Mutating a minibinder against an Azoarcus taiwanensis RND transporter

The target is an RND transporter from Azoarcus taiwanensis, or possibly one domain of it: MWKMTGKTLAAMLATTLISVAAHADGHLPEVEAEVRRIDQNAGKITLRHGNIPNLDMPPMTMVFQVEEKALLDGIAVGDQVVVTIEQVEGAYTLKSIRTHAP

The starting binder is: GLNLPLKSEESMNELMKLLFKALLKKLKGNPKKEEKLEDFFKDNFREPYEEAEREGFGEDLSDEEVDEIIEMAKKMMPGPFRSIMKAIA

Computed backbone of the complex, before any changes:
């Protein structure tokens, strides 16, 4: 005698993620990333980043301009970092960055 | 740590390349919008832009494939999709 199991299914993904950290106080959600490229002279950085909830952006690799070139001081290719990103006048802009080292 | 799922990030980067090819094909004949699309991708998605350029600008995509790619990008990356559409409007 064999038993029918009723759990087929569906559980695809009910992964609850995330509380979005964007809120009225103006704090942007922090995102983990790996630095893939730095162009100090152009003020640009390429990041392999996690989900960016305030921009509806999934994990991917893309280029960000920096608000000030000094933000890139001390950052090197291969670094694991925590960043905040927003769109300023249509441009994807790094607002803050710090290393996330053990 | 930072441990992005490599398959997902790679899939999104590939989808972005395919989206550029699909949109460039869809905008064929409108040089002003083609230039806006190219400039936006060079500024924000440079590697997908460069790979697409080496692969021939979507000449190998059927009209059905173009539509499928655009629908997938709208679903999977809504923020970037909206930004791209705004940039070429």
């Amino acid at each position: 005698m064999w038993k029918m199991t009723g759990k087929t299914l569906a559980a695809m993904l009910a992964t609850t993620l995330i509380s979005v950290a964007a809120h009225a106080d103006g704090h942007l959600p922090e995102v983990e990333a790996e630095v893939r490229r730095i162009d100090q002279n152009a003020g640009k950085i390429t990041l392999r980043h996690g989900n960016i909830p305030n921009l509806d952006m999934p994990p991917m690799t893309m280029v960000f301009q920096v608000e000030e070139k000094a933000l890139l001081d001390g950052i090197a290719v291969g670094d694991q970092v925590v960043v905040t990103i927003e769109q300023v006048e249509g441009a994807y802009t790094l607002k803050s960055i710090r290393t996330h080292a053990p | 740590g930072l441990n992005l799922p490599l398959k997902s990030e790679e899939s999104m980067n590939e989808l972005m390349k395919l989206l550029f090819k699909a949109l460039l094909k869809k905008l064929k004949g409108n040089p002003k919008k083609e230039e806006k699309l190219e400039d936006f991708f060079k500024d924000n998605f440079r590697e997908p832009y460069e790979e697409a350029e080496r692969e021939g600008f979507g000449e190998d995509l059927s009209d059905e494939e173009v539509d499928e790619i655009i629908e997938m990008a709208k679903k999977m990356m809504p923020g970037p999709f909206r930004s791209i559409m705004k940039a070429i409007a």

All structures and effects described here are computed predictions of the binding interface, and none has been measured.

The first mutant carries K21I, in helix 1 of the binder. Predicted affinity is essentially unchanged from the starting design. Neither lysine nor isoleucine keeps a lasting contact with the target, so the extra hydrophobic surface has no evident partner. The starting design remains the parent, the best design so far and the base for the next mutant.

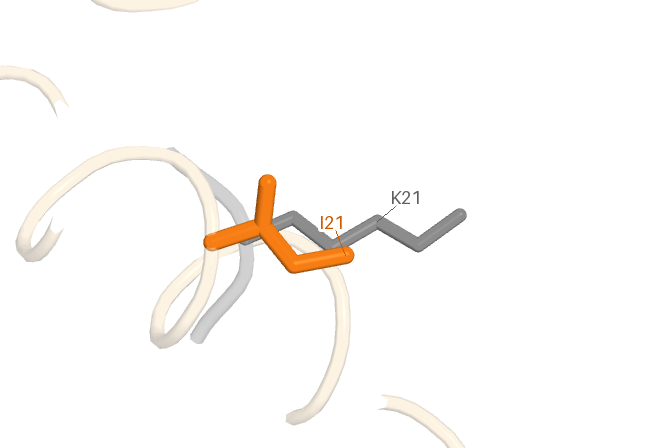
K21I, with no target residue near enough to draw; close-ups show the old side chain in gray, the new one in orange and target residues in blue. Dashes in these pictures mark polar contacts in a single prediction; the text goes by what most predictions agree on, which may be fewer bonds.

With E9A, also in helix 1, predicted affinity rises sharply. Binder Glu9 lies against target Arg48, Pro59 and Met60, with a salt bridge to Arg48 and a hydrogen bond to target Thr61. Alanine gives up the polar bonds but keeps the packing. Binder Glu10 takes over the salt bridge, and binder Phe45 reaches target Met60. A compact nonpolar residue probably suits this partly hydrophobic spot better than a carboxylate, which is costly to strip of water. This mutant becomes the parent.

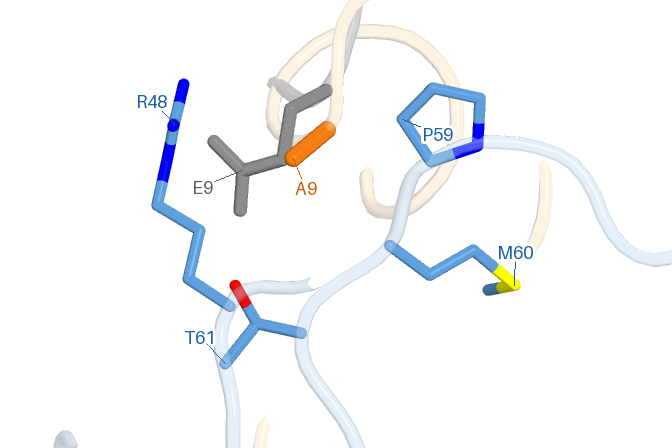
E9A with target Arg48, Pro59, Met60 and Thr61.

A9P at the same position leaves predicted affinity about level. Proline rests against target Arg48, Pro59 and Met60 just as alanine does. It too is compact and nonpolar, and the start of a helix often tolerates its ring. Ala9 stays.

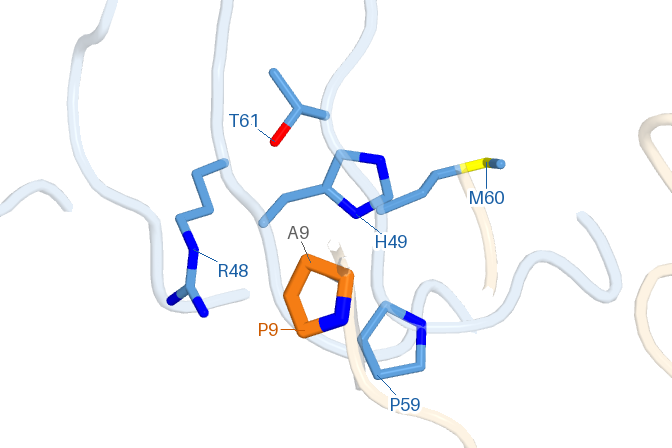
A9P with target Arg48, His49, Pro59, Met60 and Thr61.

Predicted affinity falls with S8K, in the loop before helix 1. Serine only grazes target Pro59, whereas lysine leans on it. Binder Ala9 and Met12 lose their own contact with Pro59, and binder Glu10 loses its salt bridge to target Arg48. The longer side chain seems to gain its contact at its neighbors' expense, and it is not kept.

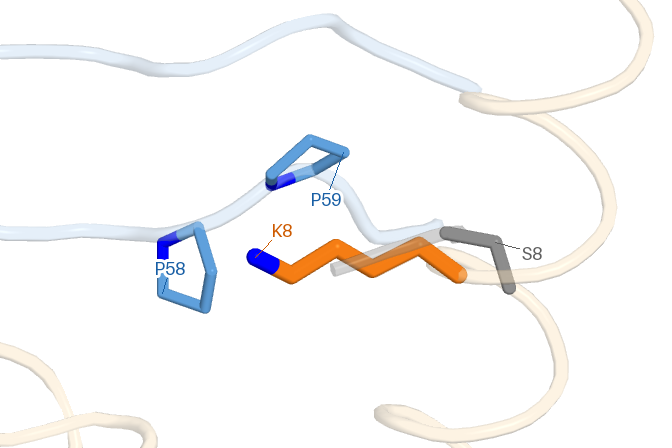
S8K with target Pro58 and Pro59.

The next mutant combines N13S in helix 1, F40Y in helix 2 and R82H in helix 5. Predicted affinity falls steeply. Serine keeps the hydrogen bond to the backbone of target Thr61 but lacks asparagine's packing there. Tyrosine, like phenylalanine, only skims the target. Histidine, shorter than arginine and mostly neutral, loses the salt bridge to target Asp56. Either loss could matter, and the parent is retained.

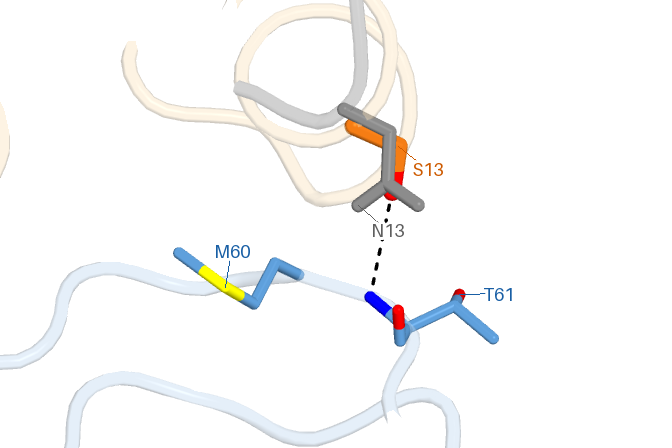
N13S with target Met60 and Thr61.

K7Q in the opening loop, M12F in helix 1 and M77I in the loop before helix 5 together bring a large fall in predicted affinity. Glutamine drops lysine's faint contact with target Pro59. Phenylalanine keeps methionine's contacts with target Pro58 and Pro59 and adds Met60, while isoleucine still meets Pro58. These contacts do not explain the fall, though stiffer side chains may fit less easily than methionine. None is carried forward.

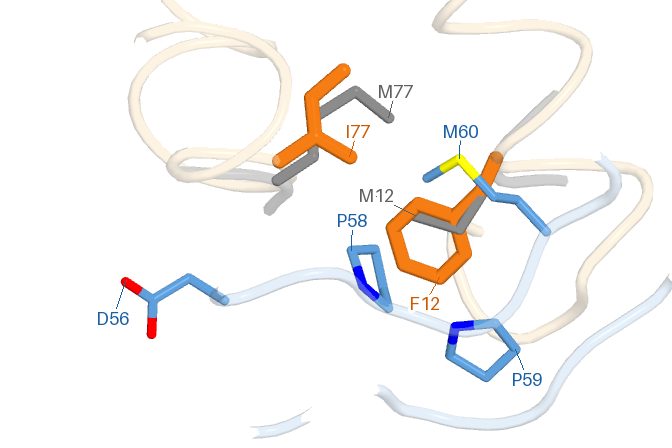
M12F and M77I with target Asp56, Pro58, Pro59 and Met60.

Another mutant joins M12E with F45M, in the loop after helix 2, and P80F, in helix 5. Predicted affinity falls sharply, and the complex cannot be modelled with confidence, so the new contacts are unknown. In the parent, binder Met12 covers target Pro58 and Pro59, binder Phe45 covers target Met60 and Met62, and binder Pro80 meets target Met57. Placing a charge against the prolines is one plausible cause, but the mutations cannot be separated. The parent stands.

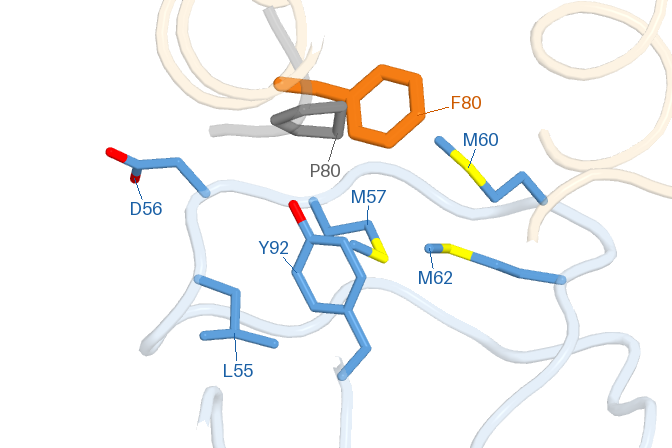
P80F with target Leu55, Asp56, Met57, Met60, Met62 and Tyr92.

For G79K, near the start of helix 5, predicted affinity falls. Binder Gly79 forms a main-chain hydrogen bond with the backbone of target Asp56. Lysine loses it and lies against target Leu55 instead. Farther away, binder Met16 leaves target Met60, binder Asn44 leaves target Tyr92, and the Glu10 salt bridge breaks. A side chain here may obstruct the close approach of the two backbones. Glycine is kept.

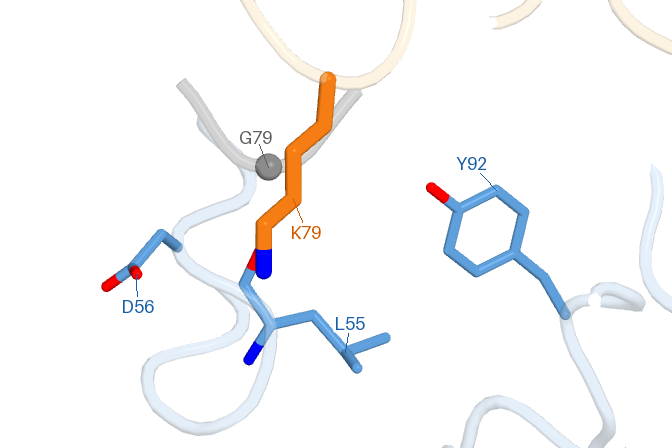
G79K with target Leu55, Asp56 and Tyr92.

G79V likewise makes predicted affinity fall. Valine touches target Asp56 but lacks the backbone hydrogen bond, and the same contacts of binder Met16 and Asn44 disappear. A charged and a hydrophobic replacement give similar results, which suggests that having no side chain is what counts. Gly79 stays.

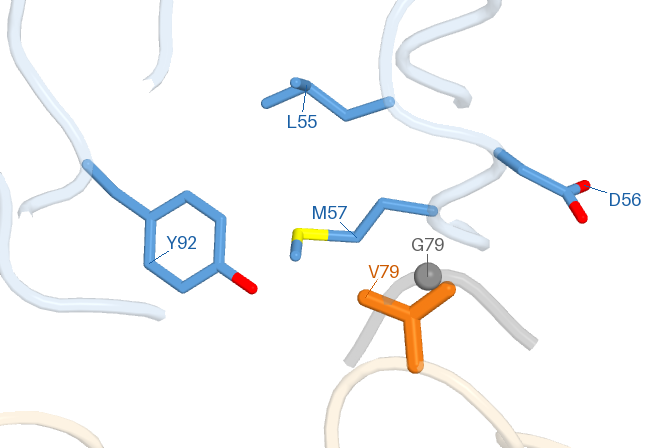
G79V with target Leu55, Asp56, Met57 and Tyr92.

When E10W and N13D in helix 1 are combined with S83A in helix 5, predicted affinity falls a long way. Tryptophan loses glutamate's salt bridge to target Arg48 and finds no replacement. Aspartate preserves asparagine's contacts with target Thr61 but adds a charge. Alanine lacks the hydroxyl that lets serine hydrogen-bond to target Gln87 and Tyr92. Binder Ala9 also lifts away from the target. The cost may be spread over both helices, and the mutant is set aside.

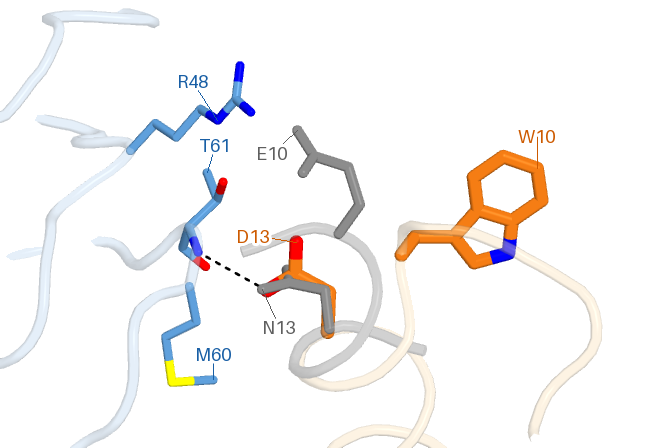
N13D and E10W with target Arg48, Met60 and Thr61.

D43W and N44V, at the end of helix 2, are tested with P80F. The result is a steep fall in predicted affinity. Tryptophan, like aspartate, stays at the fringe near target Val63. Valine keeps the backbone hydrogen bond to Val63 but exchanges asparagine's contact with target Tyr92 for Met62. Phenylalanine spreads beyond target Met57 to Met60 and Tyr92, while binder Gly79 and Arg82 both lose their bonds to target Asp56. The larger ring may displace helix 5, though its effect is not isolated. The parent is unchanged.

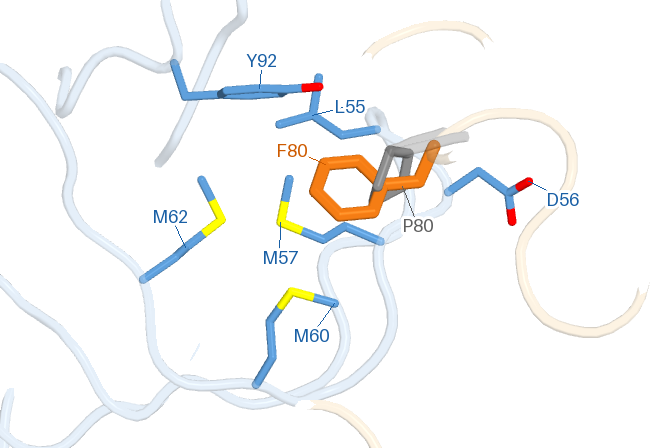
P80F with target Leu55, Asp56, Met57, Met60, Met62 and Tyr92.

With N13H alone, predicted affinity falls. Binder Asn13 sits against target Thr61 and hydrogen-bonds to its backbone, whereas histidine holds no lasting contact. The ring is probably a poor fit where a small polar group reaches the edge of the target's strand. Asparagine is retained.

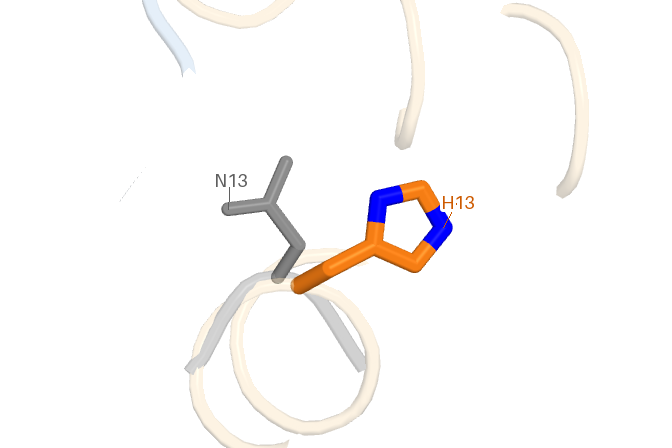
N13H, with the old binder laid onto the new pose and no target residue near enough to draw.

Predicted affinity also falls for R82G. Glycine removes the salt bridge to target Asp56, and binder Met12 slips off target Pro59. The histidine tried earlier lost the same bridge, which supports a role for the charge pair, although glycine may also loosen helix 5. Arg82 stays.

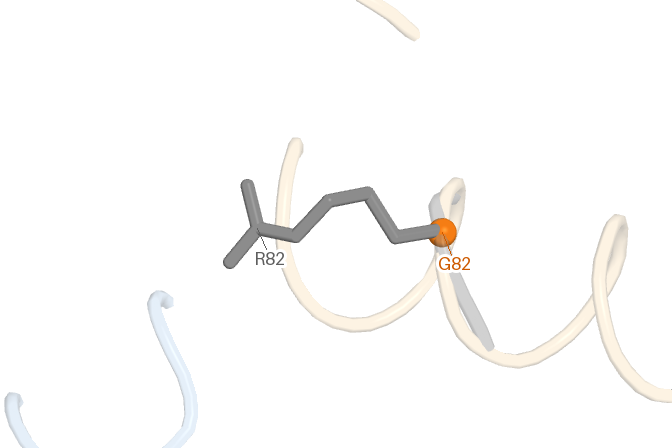
R82G, with the old binder laid onto the new pose and no target residue near enough to draw.

A mutant with M12W, M76I in helix 4 and M77L sees predicted affinity fall. Tryptophan extends methionine's contacts with target Pro58 and Pro59 to Met60. Isoleucine loses a marginal contact with Pro58, while leucine maintains the one at binder position 77. The contacts offer no clear cause, but again an aromatic residue at position 12 touches more of the target without the design improving. The methionines are kept.

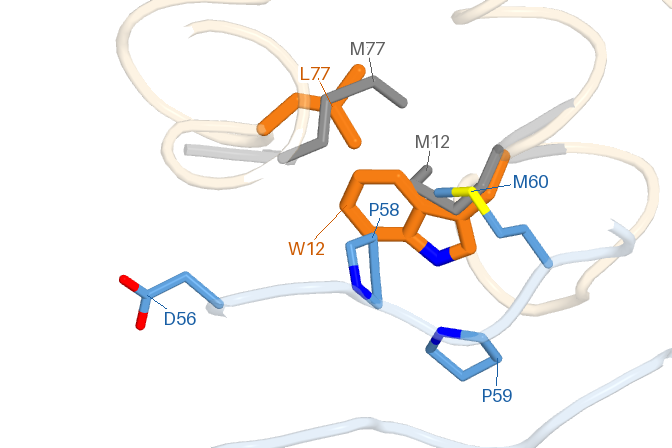
M12W and M77L with target Asp56, Pro58, Pro59 and Met60.

R46M, in helix 3, makes no real difference to predicted affinity. Arginine only brushes target Val63, and methionine brushes Val63 and Arg37. Removing a positive charge near target Arg37 might seem helpful, but the two arginines are not consistently close in this parent. The mutation is not adopted.

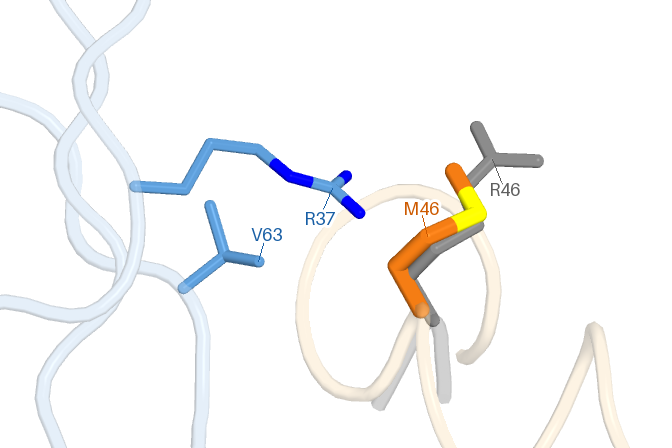
R46M with target Arg37 and Val63.

With F40W in helix 2, predicted affinity rises. Both rings make only glancing contact with target Tyr92, and binder Met12 loses its contact with target Pro59, so the contacts do not account for the gain. The larger ring might fill space better at the edge of the binder's core. This mutant becomes the parent.

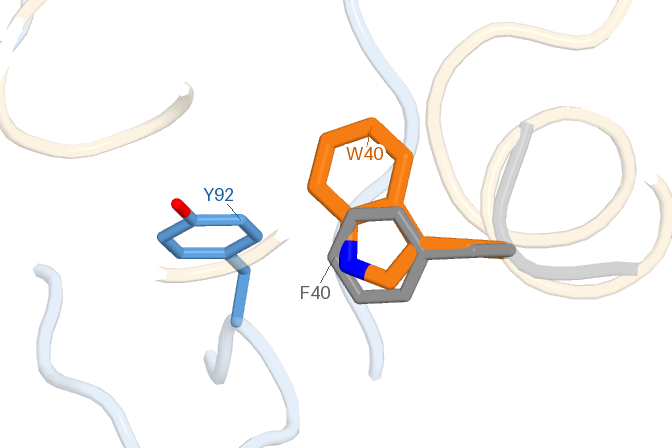
F40W with target Tyr92.

D43N, R46A and S83N go in together, and predicted affinity rises again. Binder Asn43 and Ala46 lie at the margin near target Val63, with the original charges removed. Binder Asn83 keeps serine's hydrogen bonds to target Gln87 and Tyr92 and also rests against the tyrosine. Binder Asn13 adds a hydrogen bond to target Thr61, while binder Met16 and Phe45 leave target Met60. The closer fit of Asn83 is a plausible contributor, but credit belongs to the set. All three mutations pass into the new parent.

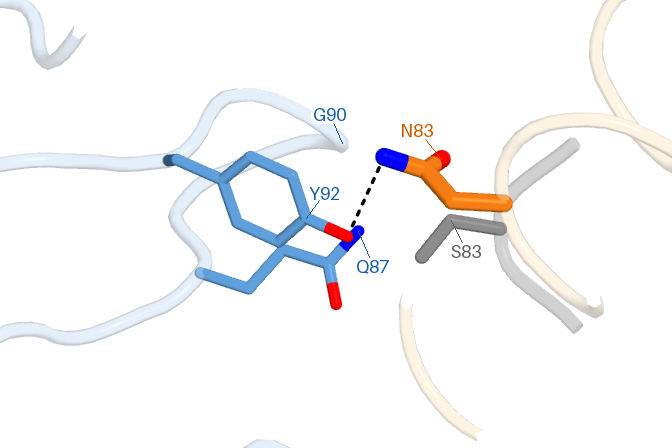
S83N with target Gln87, Gly90 and Tyr92.

Predicted affinity falls when N13D is combined with E50K in helix 3 and P78A in helix 5. Aspartate retains asparagine's hydrogen bonds to target Thr61. Lysine turns glutamate's salt bridge with target Arg37 into a meeting of like charges, and binder Glu47 no longer lies against target Arg36. Alanine gives up most of proline's contact with target Asp56. Repulsion is a likely factor, though it is not tested alone. The parent is kept.

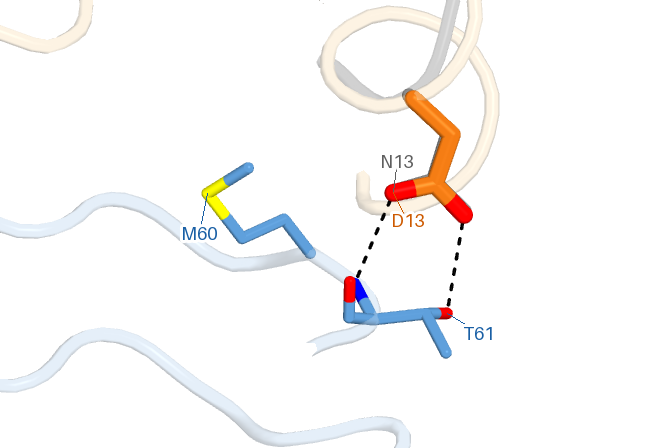
N13D with target Met60 and Thr61.

For the mutant carrying E10M, F45I and E50Q, predicted affinity falls. Methionine loses what is now only a faint contact between binder Glu10 and target Arg48, and binder Ala9 leaves target Arg48, Pro59 and Met60. Isoleucine still meets target Met62, as phenylalanine does. Neutral glutamine cannot keep the salt bridge to target Arg37. Both replacements of Glu50 break that bridge, so it may matter, but each comes with other mutations. This mutant is not taken forward.

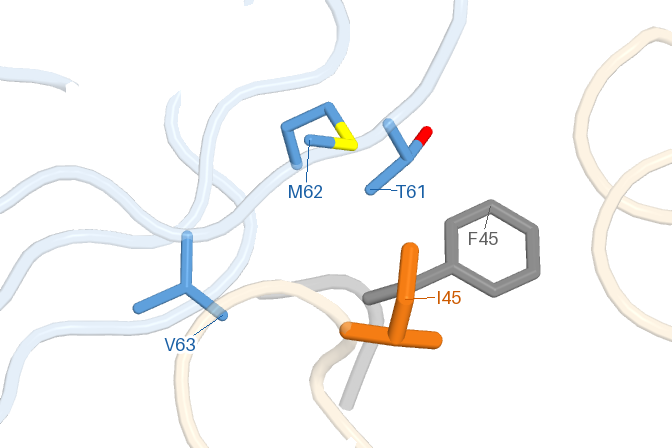
F45I with target Thr61, Met62 and Val63.

The best design overall carries E9A, F40W, D43N, R46A and S83N. Its predicted affinity is far above that of the starting binder, and its interface is modelled with confidence: GLNLPLKSAESMNELMKLLFKALLKKLKGNPKKEEKLEDWFKNNFAEPYEEAEREGFGEDLSDEEVDEIIEMAKKMMPGPFRNIMKAIA

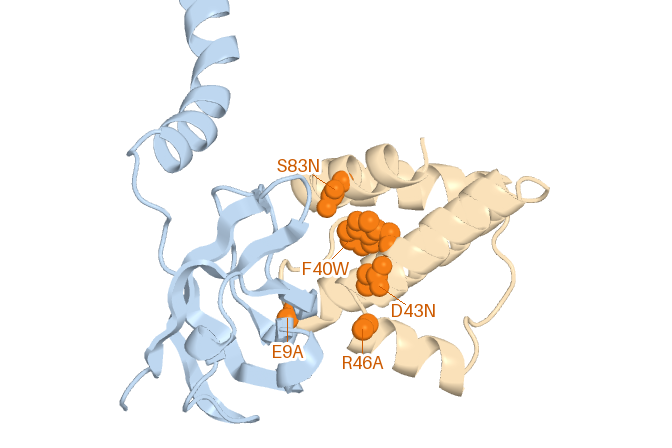
The final complex, with the target in pale blue, the binder in pale orange and the side chains that differ from the start as orange spheres.

The predictions favor a binder that covers the target's hydrophobic stretch of Met57, Pro58, Pro59, Met60 and Met62. On the binder, position 9 prefers a compact nonpolar residue, alanine or proline, over glutamate. Met12, Phe45, Met77 and Pro80 supply much of the remaining packing, and no mutant that replaces them does better, though they change only in combinations. Tryptophan is preferred at position 40, where it meets target Met62 in the final model.

Around that patch, the models favor small polar groups and close backbone pairing. Binder Asn13 bonds to target Thr61, the backbone of binder Asn44 to target Val63, binder Gly79 to the backbone of target Asp56, and binder Asn83 to target Gln87 and Tyr92. Opposite charges complete the rim, with binder Arg82 against target Asp56, and binder Glu47 and Glu50 against target Arg36 and Arg37.

The predictions argue against lysine at binder position 8, histidine at 13, a side chain at 79 and loss of the arginine at 82. Less certainly, they disfavor removing the negative charge at 50 or adding aromatic bulk at 12 or 80. Extra contact is not enough for predicted affinity to rise, particularly when it comes at the cost of existing hydrogen bonds and salt bridges.